A tryptophan in a surface loop marks this site on a thioredoxin-like fold domain-containing protein from Thiomicrospira. Several arginines and a patch of hydrophobic side chains lie nearby.

Target: MFKKWIAMLLAVGFLAGCDQKAQASLLPEMDNFHFVAQQAREKNIPIMIMFTAYHCEFCSQVDAAVLTPMMRGGLYDGYAMYMRKVSTDNSRQIVFSPSESLSKFDFARMYRADITPTVIFVDWRGLPVAEPLVGSMDVQLYAAMIHQRLNVAYERIGNPMRLPVNPEQMRRPLP

Starting binder, a 74-residue minibinder: DDDDDDDDEVKEALLFLVIFLRRLLYYADDDDDEDAIDDVKEYYLNRYGNNPKAKAIIIIIVKFFKKILKKIKQ

This is the structural model for those sequences.
């Protein structure tokens, strides 16, 4: 046991000294709205789009605390809604239809998403089907506000699905 | 002043409405096309509801797109 505990202390000190990096976002950047919209039409679920920017601190907080956990949990993307982000300062265009591409800046302007974050809920046509979430809000309330918007969207698109008012109850299979 | 702001809103409404309606023409099947166009019309009328020039343009453009849709579906 001559130097093993020294190596163990150095290993512990090394791990304790590691800064836990912010988790990488799992919220996909959307370059092709038309493709996502075709899938949303097939499943009759809405599309959630967060308009963001590279240096938007509150966007990063909402993504890390709410949207990426929703993606990781596997109960939302492809089932309750499609979840995507659009970076308004990204230079790539977004495919809106087979014959039409827009800058991501102009795509955000179509929805009056002048502030980041702005979260919209659209159907396969690209029509808003619930009120947006605009600007900074209490991050702890964000999941509940998303559930409320989705329940309005389901009614608008004729989907009988309903999410619980309390997001902590989301573990159950949906009808 | 007020007229300049109204004219900017009319241009914005025209640009985005046309882009939106052109997308709907791609999905011109027989069953739900007019309902989809009417839903877009309602959205834009609510968005620009306080601008009489924009409302008039929305109605005209939607009527024109419904005509195009009927021609495609014949």
């Amino acid at each position: 046991m001559f130097k093993k505990w020294i190596a163990m202390l150095l290993a512990v000190g090394f791990l304790a000294g590691c800064d836990q990096k912010a988790q990488a976002s799992l919220l996909p950047e959307m370059d092709n709205f038309h493709f996502v919209a075709q899938q949303a039409r097939e499943k009759n679920i809405p599309i959630m789009i967060m308009f963001t920017a590279y240096h938007c601190e509150f966007c990063s907080q909402v993504d890390a605390a709410v949207l990426t956990p929703m993606m990781r949990g596997g109960l939302y993307d492809g089932y309750a809604m499609y979840m995507r982000k659009v970076s308004t300062d990204n230079s790539r265009q977004i495919v809106f239809s087979p014959s039409e591409s827009l800058s991501k800046f102009d795509f955000a302007r179509m929805y009056r998403a002048d502030i980041t974050p702005t979260v919209i809920f659209v159907d396969w046509r690209g029509l808003p089907v619930a009120e947006p979430l605009v600007g900074s809000m209490d991050v702890q309330l964000y999941a509940a506000m998303i559930h409320q918007r989705l329940n309005v969207a389901y009614e608008r698109i004729g989907n009988p699905m309903r999410l619980p008012v309390n997001p902590e109850q989301m573990r159950r299979p949906l009808p | 002043d007020d007229d300049d702001d109204d004219d900017d809103e009319v241009k914005e409404a025209l640009l985005f409405l046309v882009i939106f309606l052109r997308r709907l023409l791609y999905y011109a099947d027989d069953d739900d096309d007019e309902d989809a166009i009417d839903d877009v019309k309602e959205y834009y009328l609510n968005r620009y509801g306080n601008n009489p020039k924009a409302k008039a343009i929305i109605i005209i453009i939607v009527k024109f797109f419904k005509k195009i849709l009927k021609k495609i579906k014949q």

All structures and binding changes here are computed predictions, with nothing measured in the lab. Each design is made from, and compared with, the best so far, called the incumbent. Replaced residues are always the binder's, and the partners they touch are the target's.

## Design 1

What is the predicted outcome of Asp35 to Asn with Asp39 to Arg? Asp35 grazes the target's Arg125, while Asp39, in the second helix, forms a salt bridge with it.

Result: An improvement, and both replacements carry forward. Asn35 makes no steady contact. Arg39 pairs with Asp123 and lies against Leu127, while the binder's Asp30 takes up Arg125. The long arginine may add contact without leaving Arg125 unpaired.

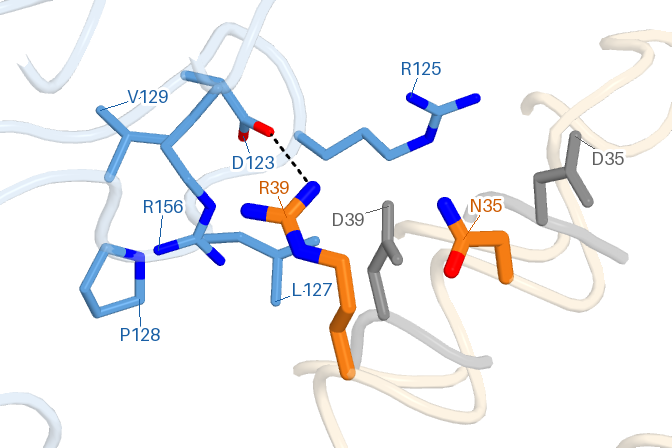
Asp39 to Arg and Asp35 to Asn near Asp123, Arg125 and Leu127, with old side chains gray, new ones orange and target residues blue. In every panel, a dashed line is a polar contact in that particular model; the discussion ignores those that don't recur across predictions.

## Design 2

Is a design with Glu9 to Asn, Arg22 to Lys, Tyr26 to Ala and Asp30 to Glu predicted to bind more tightly than the incumbent? Glu9 has no steady partner, Arg22 pairs with Glu100, Tyr26 touches His34 and Pro98, and Asp30 meets Arg41, Trp124 and Arg125.

Result: No, about as tightly, so the incumbent stays. Lys22 and Glu30 keep salt bridges to Glu100 and Arg41. Ala26 loses its contacts, suggesting that the ring there is dispensable.

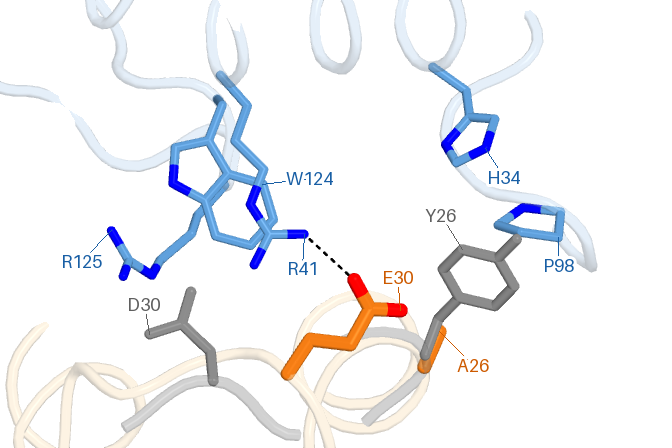
Asp30 to Glu and Tyr26 to Ala near the target's His34, Arg41 and Pro98.

## Design 3

How do Ile19 to Asn, Tyr27 to Asn, Arg39 to Asn and Tyr44 to Phe rate for predicted affinity? Ile19 rests on Phe96 and Glu100, Tyr27 on His34 and Trp124, and Arg39 on Asp123 and Leu127. Tyr44 skims Met110.

Result: Strongly negative, most likely. The asparagines give up Glu100, His34 and Asp123, and Phe44 has no steady partner. Short polar side chains probably cover this surface poorly.

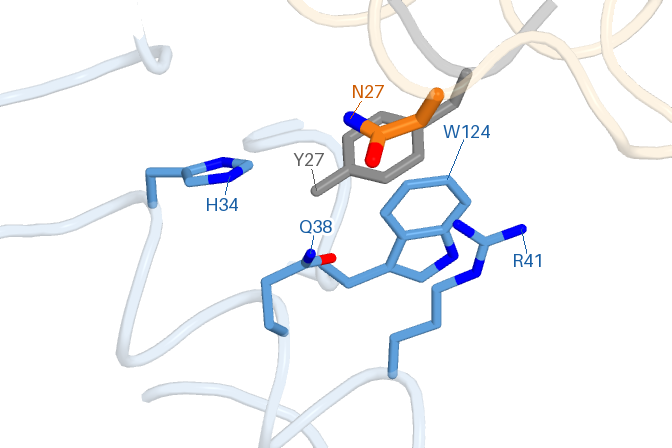
Tyr27 to Asn near the target's His34 and Trp124.

## Design 4

What outcome is expected from Tyr26 to Glu, Asp30 to Glu and Arg47 to Leu? Tyr26 touches His34 and Pro98, and Asp30 bridges Arg41 and Arg125. Arg47 hydrogen-bonds to the target backbone, close to the like charges of Arg109 and Arg112.

Result: No meaningful shift. Glu26 hydrogen-bonds to Ser99, Glu30 keeps Arg41, and Leu47 lies against Arg112. Relief of repulsion may offset lost hydrogen bonds.

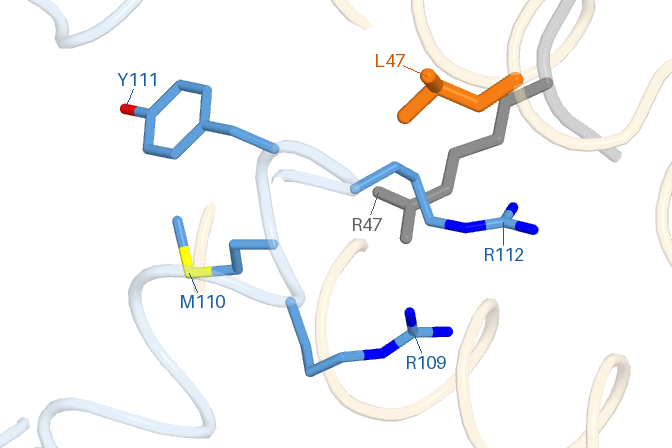
Arg47 to Leu near the target's Arg109, Met110 and Arg112.

## Design 5

Do Phe16 to Leu and Arg39 to Lys give tighter modelled binding? Phe16, in the first helix, covers Asp106, Arg109 and Met110, while Arg39 pairs with Asp123.

Result: No, weaker. Leu16 misses Asp106, and Lys39 loses the salt bridge and only brushes Leu127. Either loss could be responsible, and positive charge alone seems insufficient at 39.

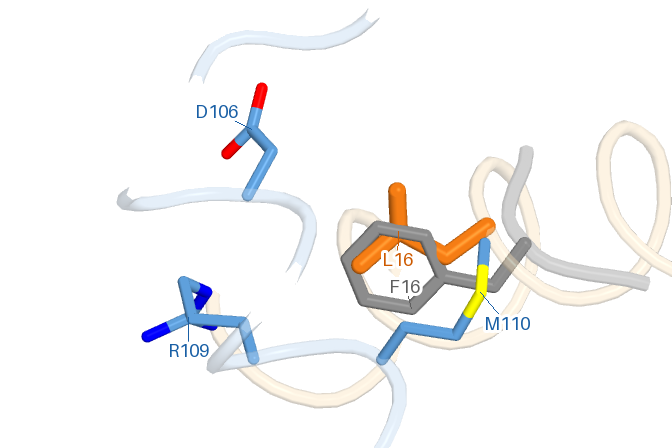
Phe16 to Leu near the target's Asp106, Arg109 and Met110.

## Design 6

Are Ile19 to Ala, Arg22 to Gln, Arg39 to Tyr and Arg47 to Lys positive, negative or null for predicted affinity? Ile19 touches Phe96, Arg22 pairs with Glu100, Arg39 pairs with Asp123, and Arg47 bonds to the backbone of Arg109 and Met110.

Result: Negative, most likely. Ala19 leaves Phe96, and Lys47 remains near Arg109's positive charge. Tyr39 gains Pro128, but that apparently cannot repay the salt bridges lost at 22 and 39.

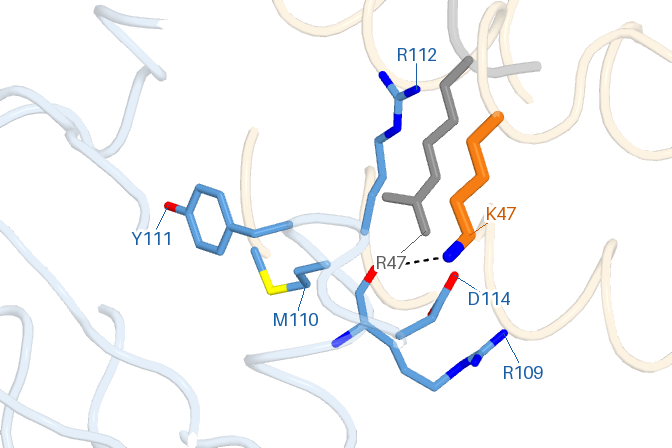
Arg47 to Lys near the target's Arg109, Met110 and Arg112.

## Design 7

What is the computed outcome of Phe20 to Trp, Arg23 to Tyr, Arg39 to Tyr and Tyr43 to Gln? Phe20 sits among Phe96, Met110, Tyr111, Gly126 and Leu127. Arg23 hydrogen-bonds to His34 and the backbone of Phe96, Trp124 and Arg125. Arg39 pairs with Asp123, and Tyr43 covers Pro128.

Result: A large reduction. Trp20 loses Phe96, Tyr39 loses Asp123, and Gln43 hardly reaches Pro128. Of Arg23's hydrogen bonds, Tyr23 keeps only that to Trp124. A hydroxyl probably cannot substitute for arginine's spread of donors.

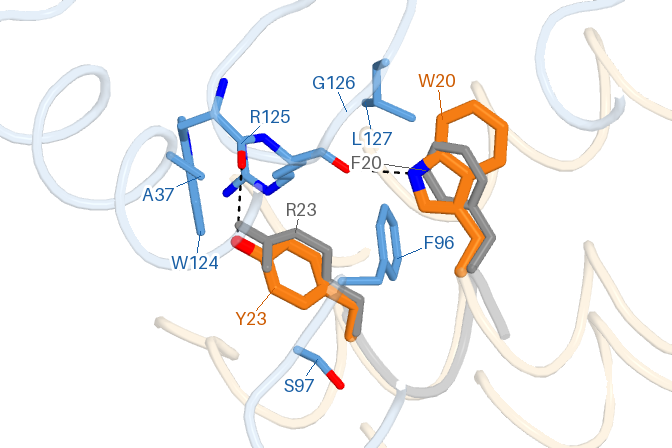
Arg23 to Tyr and Phe20 to Trp near the target's Phe96, Trp124 and Leu127.

## Design 8

Should Leu24 to Ile with Arg47 to Lys bind more tightly than the incumbent? Leu24 leans on Arg125, and Arg47 on Arg112 and the backbone before it.

Result: No, less tightly in the prediction. Ile24 only grazes Arg125, while Lys47 keeps the backbone bonds. These contacts do not clearly explain the drop.

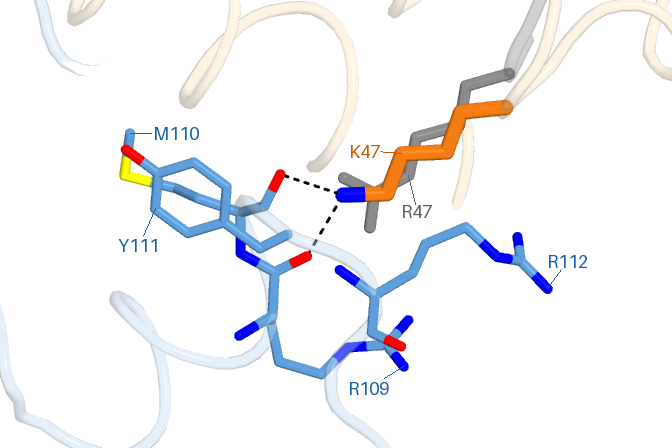
Arg47 to Lys near the target's Arg109, Met110 and Arg112.

## Design 9

How do Phe20 to Met, Asp30 to Glu and Val40 to Ala rate for modelled affinity? Phe20 occupies the hydrophobic patch, Asp30 meets Arg41, Trp124 and Arg125, and Val40 touches Leu127.

Result: Positive, most likely, giving a new incumbent. Met20 contacts Phe96, Gly126 and Leu127, and Ala40 eases away from Leu127. Glu30 keeps Arg41 and Trp124, while the binder's Asp32 takes Arg125. Slimmer side chains may seat the helices better, though no replacement is isolated.

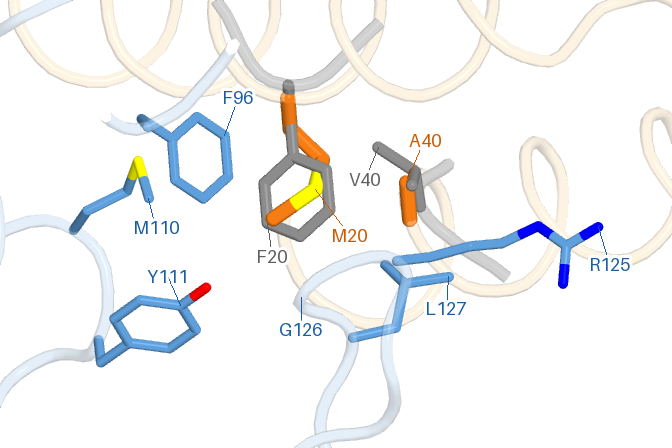
Phe20 to Met and Val40 to Ala near the target's Phe96, Gly126 and Leu127.

## Design 10

What outcome is predicted for Tyr26 to Glu, Glu30 to Met, Arg39 to Pro and Tyr43 to Gly? Tyr26 touches His34 and Pro98, Glu30 pairs with Arg41, Arg39 pairs with Asp123, and Tyr43 covers Pro128.

Result: A large reduction, with no reliable placement of the binder from which to read contacts. Proline and glycine both disfavor helices and may unsettle the second one.

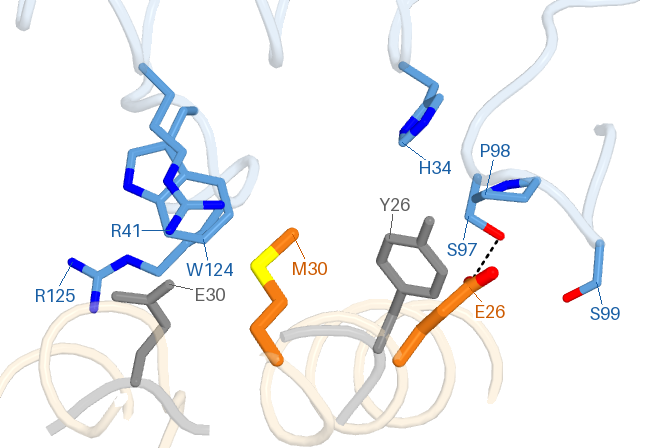
Tyr26 to Glu and Glu30 to Met near the target's His34, Arg41 and Pro98.

## Design 11

Is tighter binding expected from Glu12 to Asp, Phe16 to Leu and Asp32 to Gln? Glu12 pairs with Arg109, Phe16 spans Asp106, Arg109 and Met110, and Asp32 pairs with Arg125.

Result: No, weaker. Asp12 keeps its salt bridge, Gln32 loses its own, and Leu16 again misses Asp106. Both leucine designs fall back, hinting that position 16 needs the broader ring.

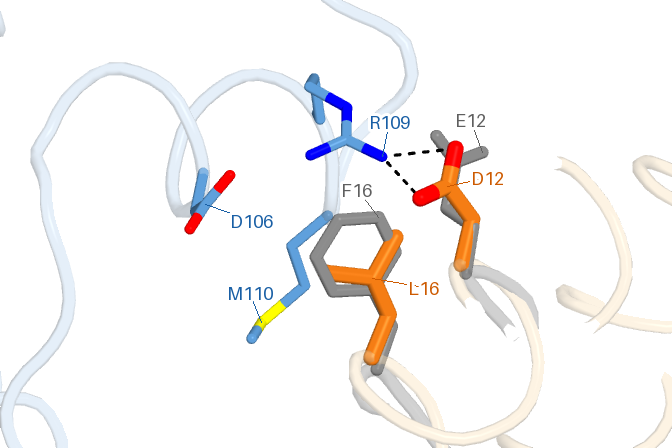
Phe16 to Leu and Glu12 to Asp near the target's Asp106, Arg109 and Met110.

## Design 12

Are Asp5 to Arg, Tyr43 to Phe, Arg47 to Leu and Lys73 to Gln positive, negative or null for computed affinity? Asp5 and Lys73 have no steady partners, Tyr43 covers Pro128, and Arg47 sits by Arg109 and Arg112.

Result: Positive, most likely, and all are carried forward. Arg5 and Gln73 remain without partners. Phe43 reaches Tyr111 as well as Pro128, and Leu47 lies on Arg112 without repulsion. Leu47 brought no net gain in Design 4, so the combination may matter.

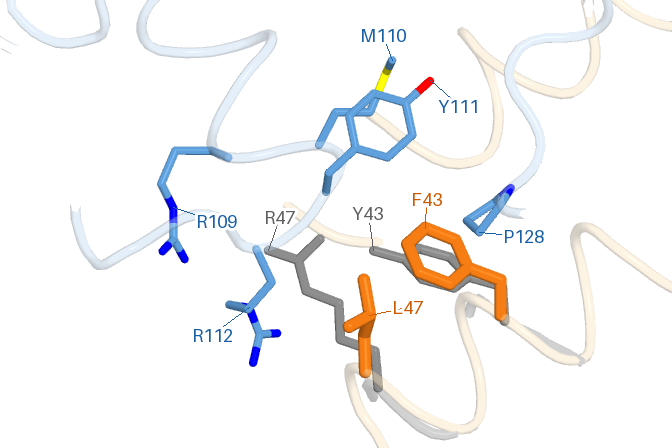
Arg47 to Leu and Tyr43 to Phe near the target's Tyr111, Arg112 and Pro128.

## Design 13

What is the modelled outcome of Ile19 to Ala, Met20 to Arg and Glu30 to Tyr? Ile19 and Met20 share Phe96 in the hydrophobic patch, and Glu30 pairs with Arg41.

Result: A large reduction. Ala19 scarcely reaches the patch, Arg20 loses Phe96, and Tyr30 touches Arg41 without a salt bridge. Placing a charge among Met110, Tyr111 and Leu127 is probably costly.

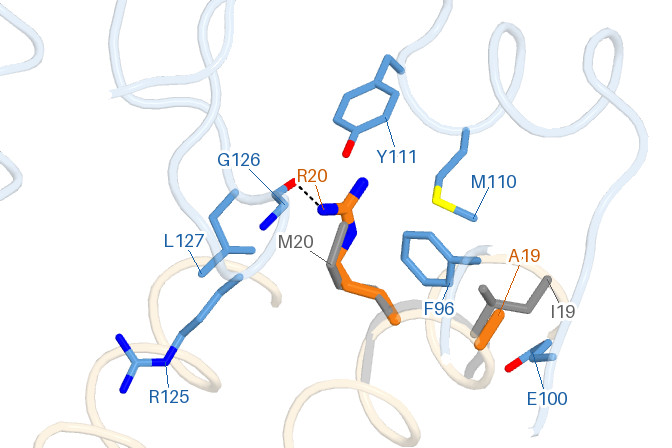
Met20 to Arg and Ile19 to Ala near the target's Phe96, Met110 and Leu127.

## Design 14

Do Tyr27 to Gln, Asp33 to Gly and Tyr48 to Glu tighten predicted binding? Tyr27 lies against His34 and Trp124, Asp33 pairs with Arg125, and Tyr48 touches Arg112.

Result: No, they weaken it. Gln27 loses His34, and Arg125 loses its salt bridges to the binder's loop. Glu48's new pairing with Arg112 apparently does not compensate.

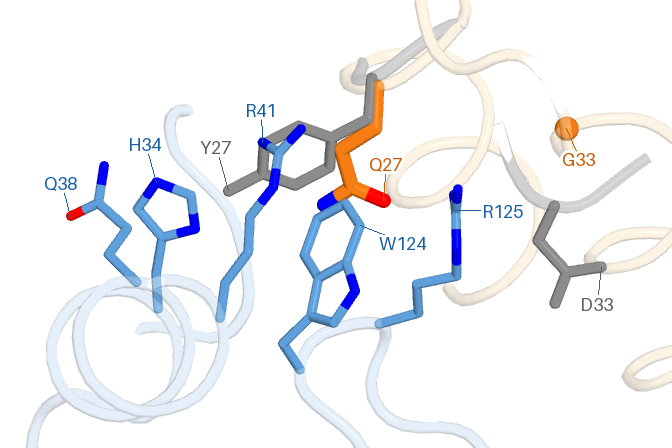
Tyr27 to Gln and Asp33 to Gly near the target's His34, Trp124 and Arg125.

## Design 15

How do Glu9 to Ala, Glu12 to Asn, Arg23 to Pro and Tyr26 to Gln rate for expected affinity? Glu9 has no steady partner, Glu12 pairs with Arg109, Arg23 bonds to His34 and the target backbone, and Tyr26 touches Pro98.

Result: Negative, most likely. Asn12 still hydrogen-bonds to Arg109, and Gln26 skims Pro98. Pro23 touches only Ser97 and is the likeliest cause, since it donates no hydrogen bonds and can strain a helix.

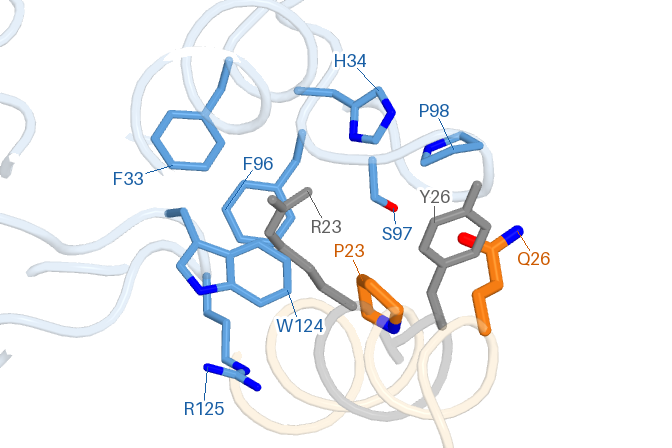
Arg23 to Pro and Tyr26 to Gln near the target's His34, Phe96 and Pro98.

## Design 16

What outcome is computed for Arg22 to Lys with Lys71 to Glu? Arg22 pairs with Glu100, while Lys71, in the third helix, has no steady partner.

Result: No meaningful shift. Lys22 keeps the salt bridge and Glu71 stays clear of the target. As in Design 2, either positive side chain seems to serve at 22.

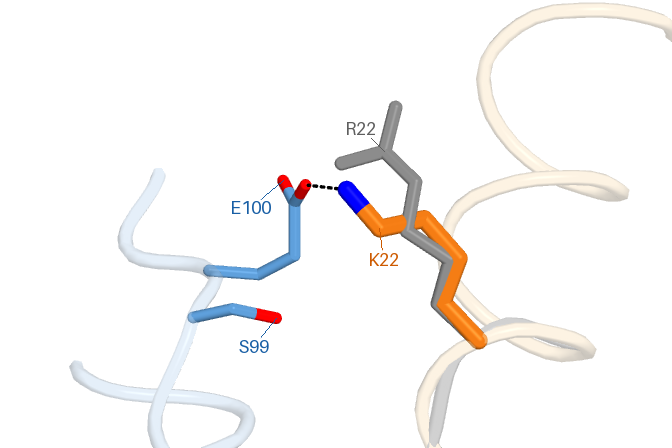
Arg22 to Lys near the target's Ser99 and Glu100.

## Design 17

Are Leu15 to Arg, Leu24 to Ile and Tyr26 to Glu predicted to bind more tightly as a set? Leu15 makes no steady contact, Leu24 touches Arg125, and Tyr26 touches Pro98.

Result: No, about as tightly. Arg15 pairs with Asp106 and Glu26 bonds to Ser97 and Ser99, but Ile24 and the binder's loop loosen on Arg125. Gains and losses may cancel.

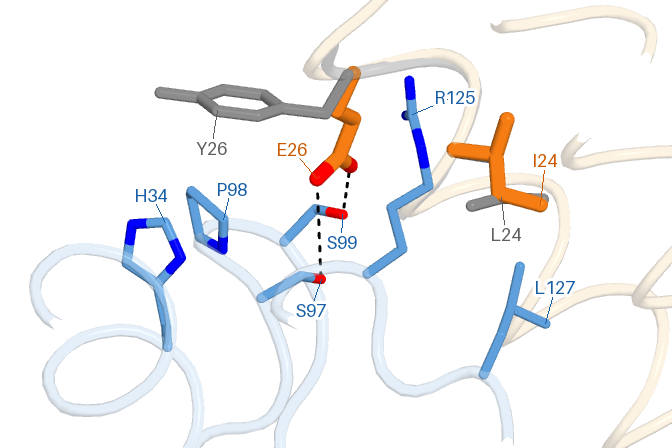
Tyr26 to Glu and Leu24 to Ile near the target's Ser97, Ser99 and Arg125.

## Design 18

Are Glu30 to Asp and Arg39 to Glu positive, negative or null for predicted affinity? Glu30 pairs with Arg41, and Arg39 pairs with Asp123 near the like charge of Arg125.

Result: Negative, most likely. Asp30 loses steady contact. Glu39 trades Asp123 for Arg125 and Arg156, while the binder's Asp31 lets go of Trp124 and Arg125. An acid at 39 may compete with the loop.

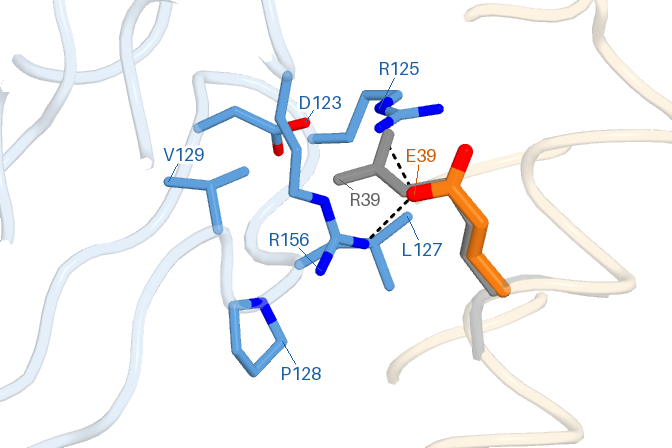
Arg39 to Glu near the target's Asp123, Arg125 and Arg156.

## What the target wants

The best overall is Design 12, which also carries the replacements of Designs 1 and 9. It has a confidently modelled interface and is predicted to bind far better than the start.

Final binder: DDDDRDDDEVKEALLFLVIMLRRLLYYADEDDDENAIDRAKEFYLNLYGNNPKAKAIIIIIVKFFKKILKKIQQ

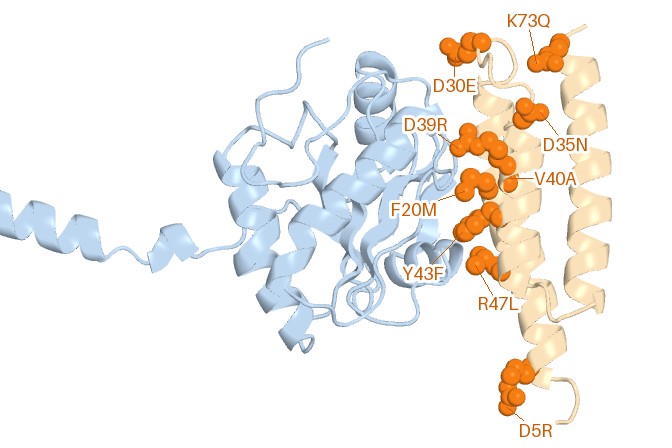
The final complex, with the target pale blue, the binder pale orange and side chains that differ from the start as orange spheres.

Although replacements always came in groups, the predictions favor a hydrophobic center of binder Phe16, Ile19 and Met20 over the target's Phe96, Met110 and Leu127. Beside it, they favor Arg23 for hydrogen bonds to His34 and the target backbone, and a ring at 27 against His34 and Trp124.

Around this center, they favor binder acids at 12 for Arg109, at 30 for Arg41 and in the following loop for Arg125, with arginine or lysine at 22 for Glu100. On the second helix, they favor Arg39 for Asp123, Phe43 for Tyr111 and Pro128, and uncharged Leu47 beside Arg112. Position 26 appears tolerant.

The predictions argue against shrinking 16, 19 or 27, placing charge or extra bulk at 20, replacing Arg23 or Arg39, and putting proline or glycine into the contacting helices.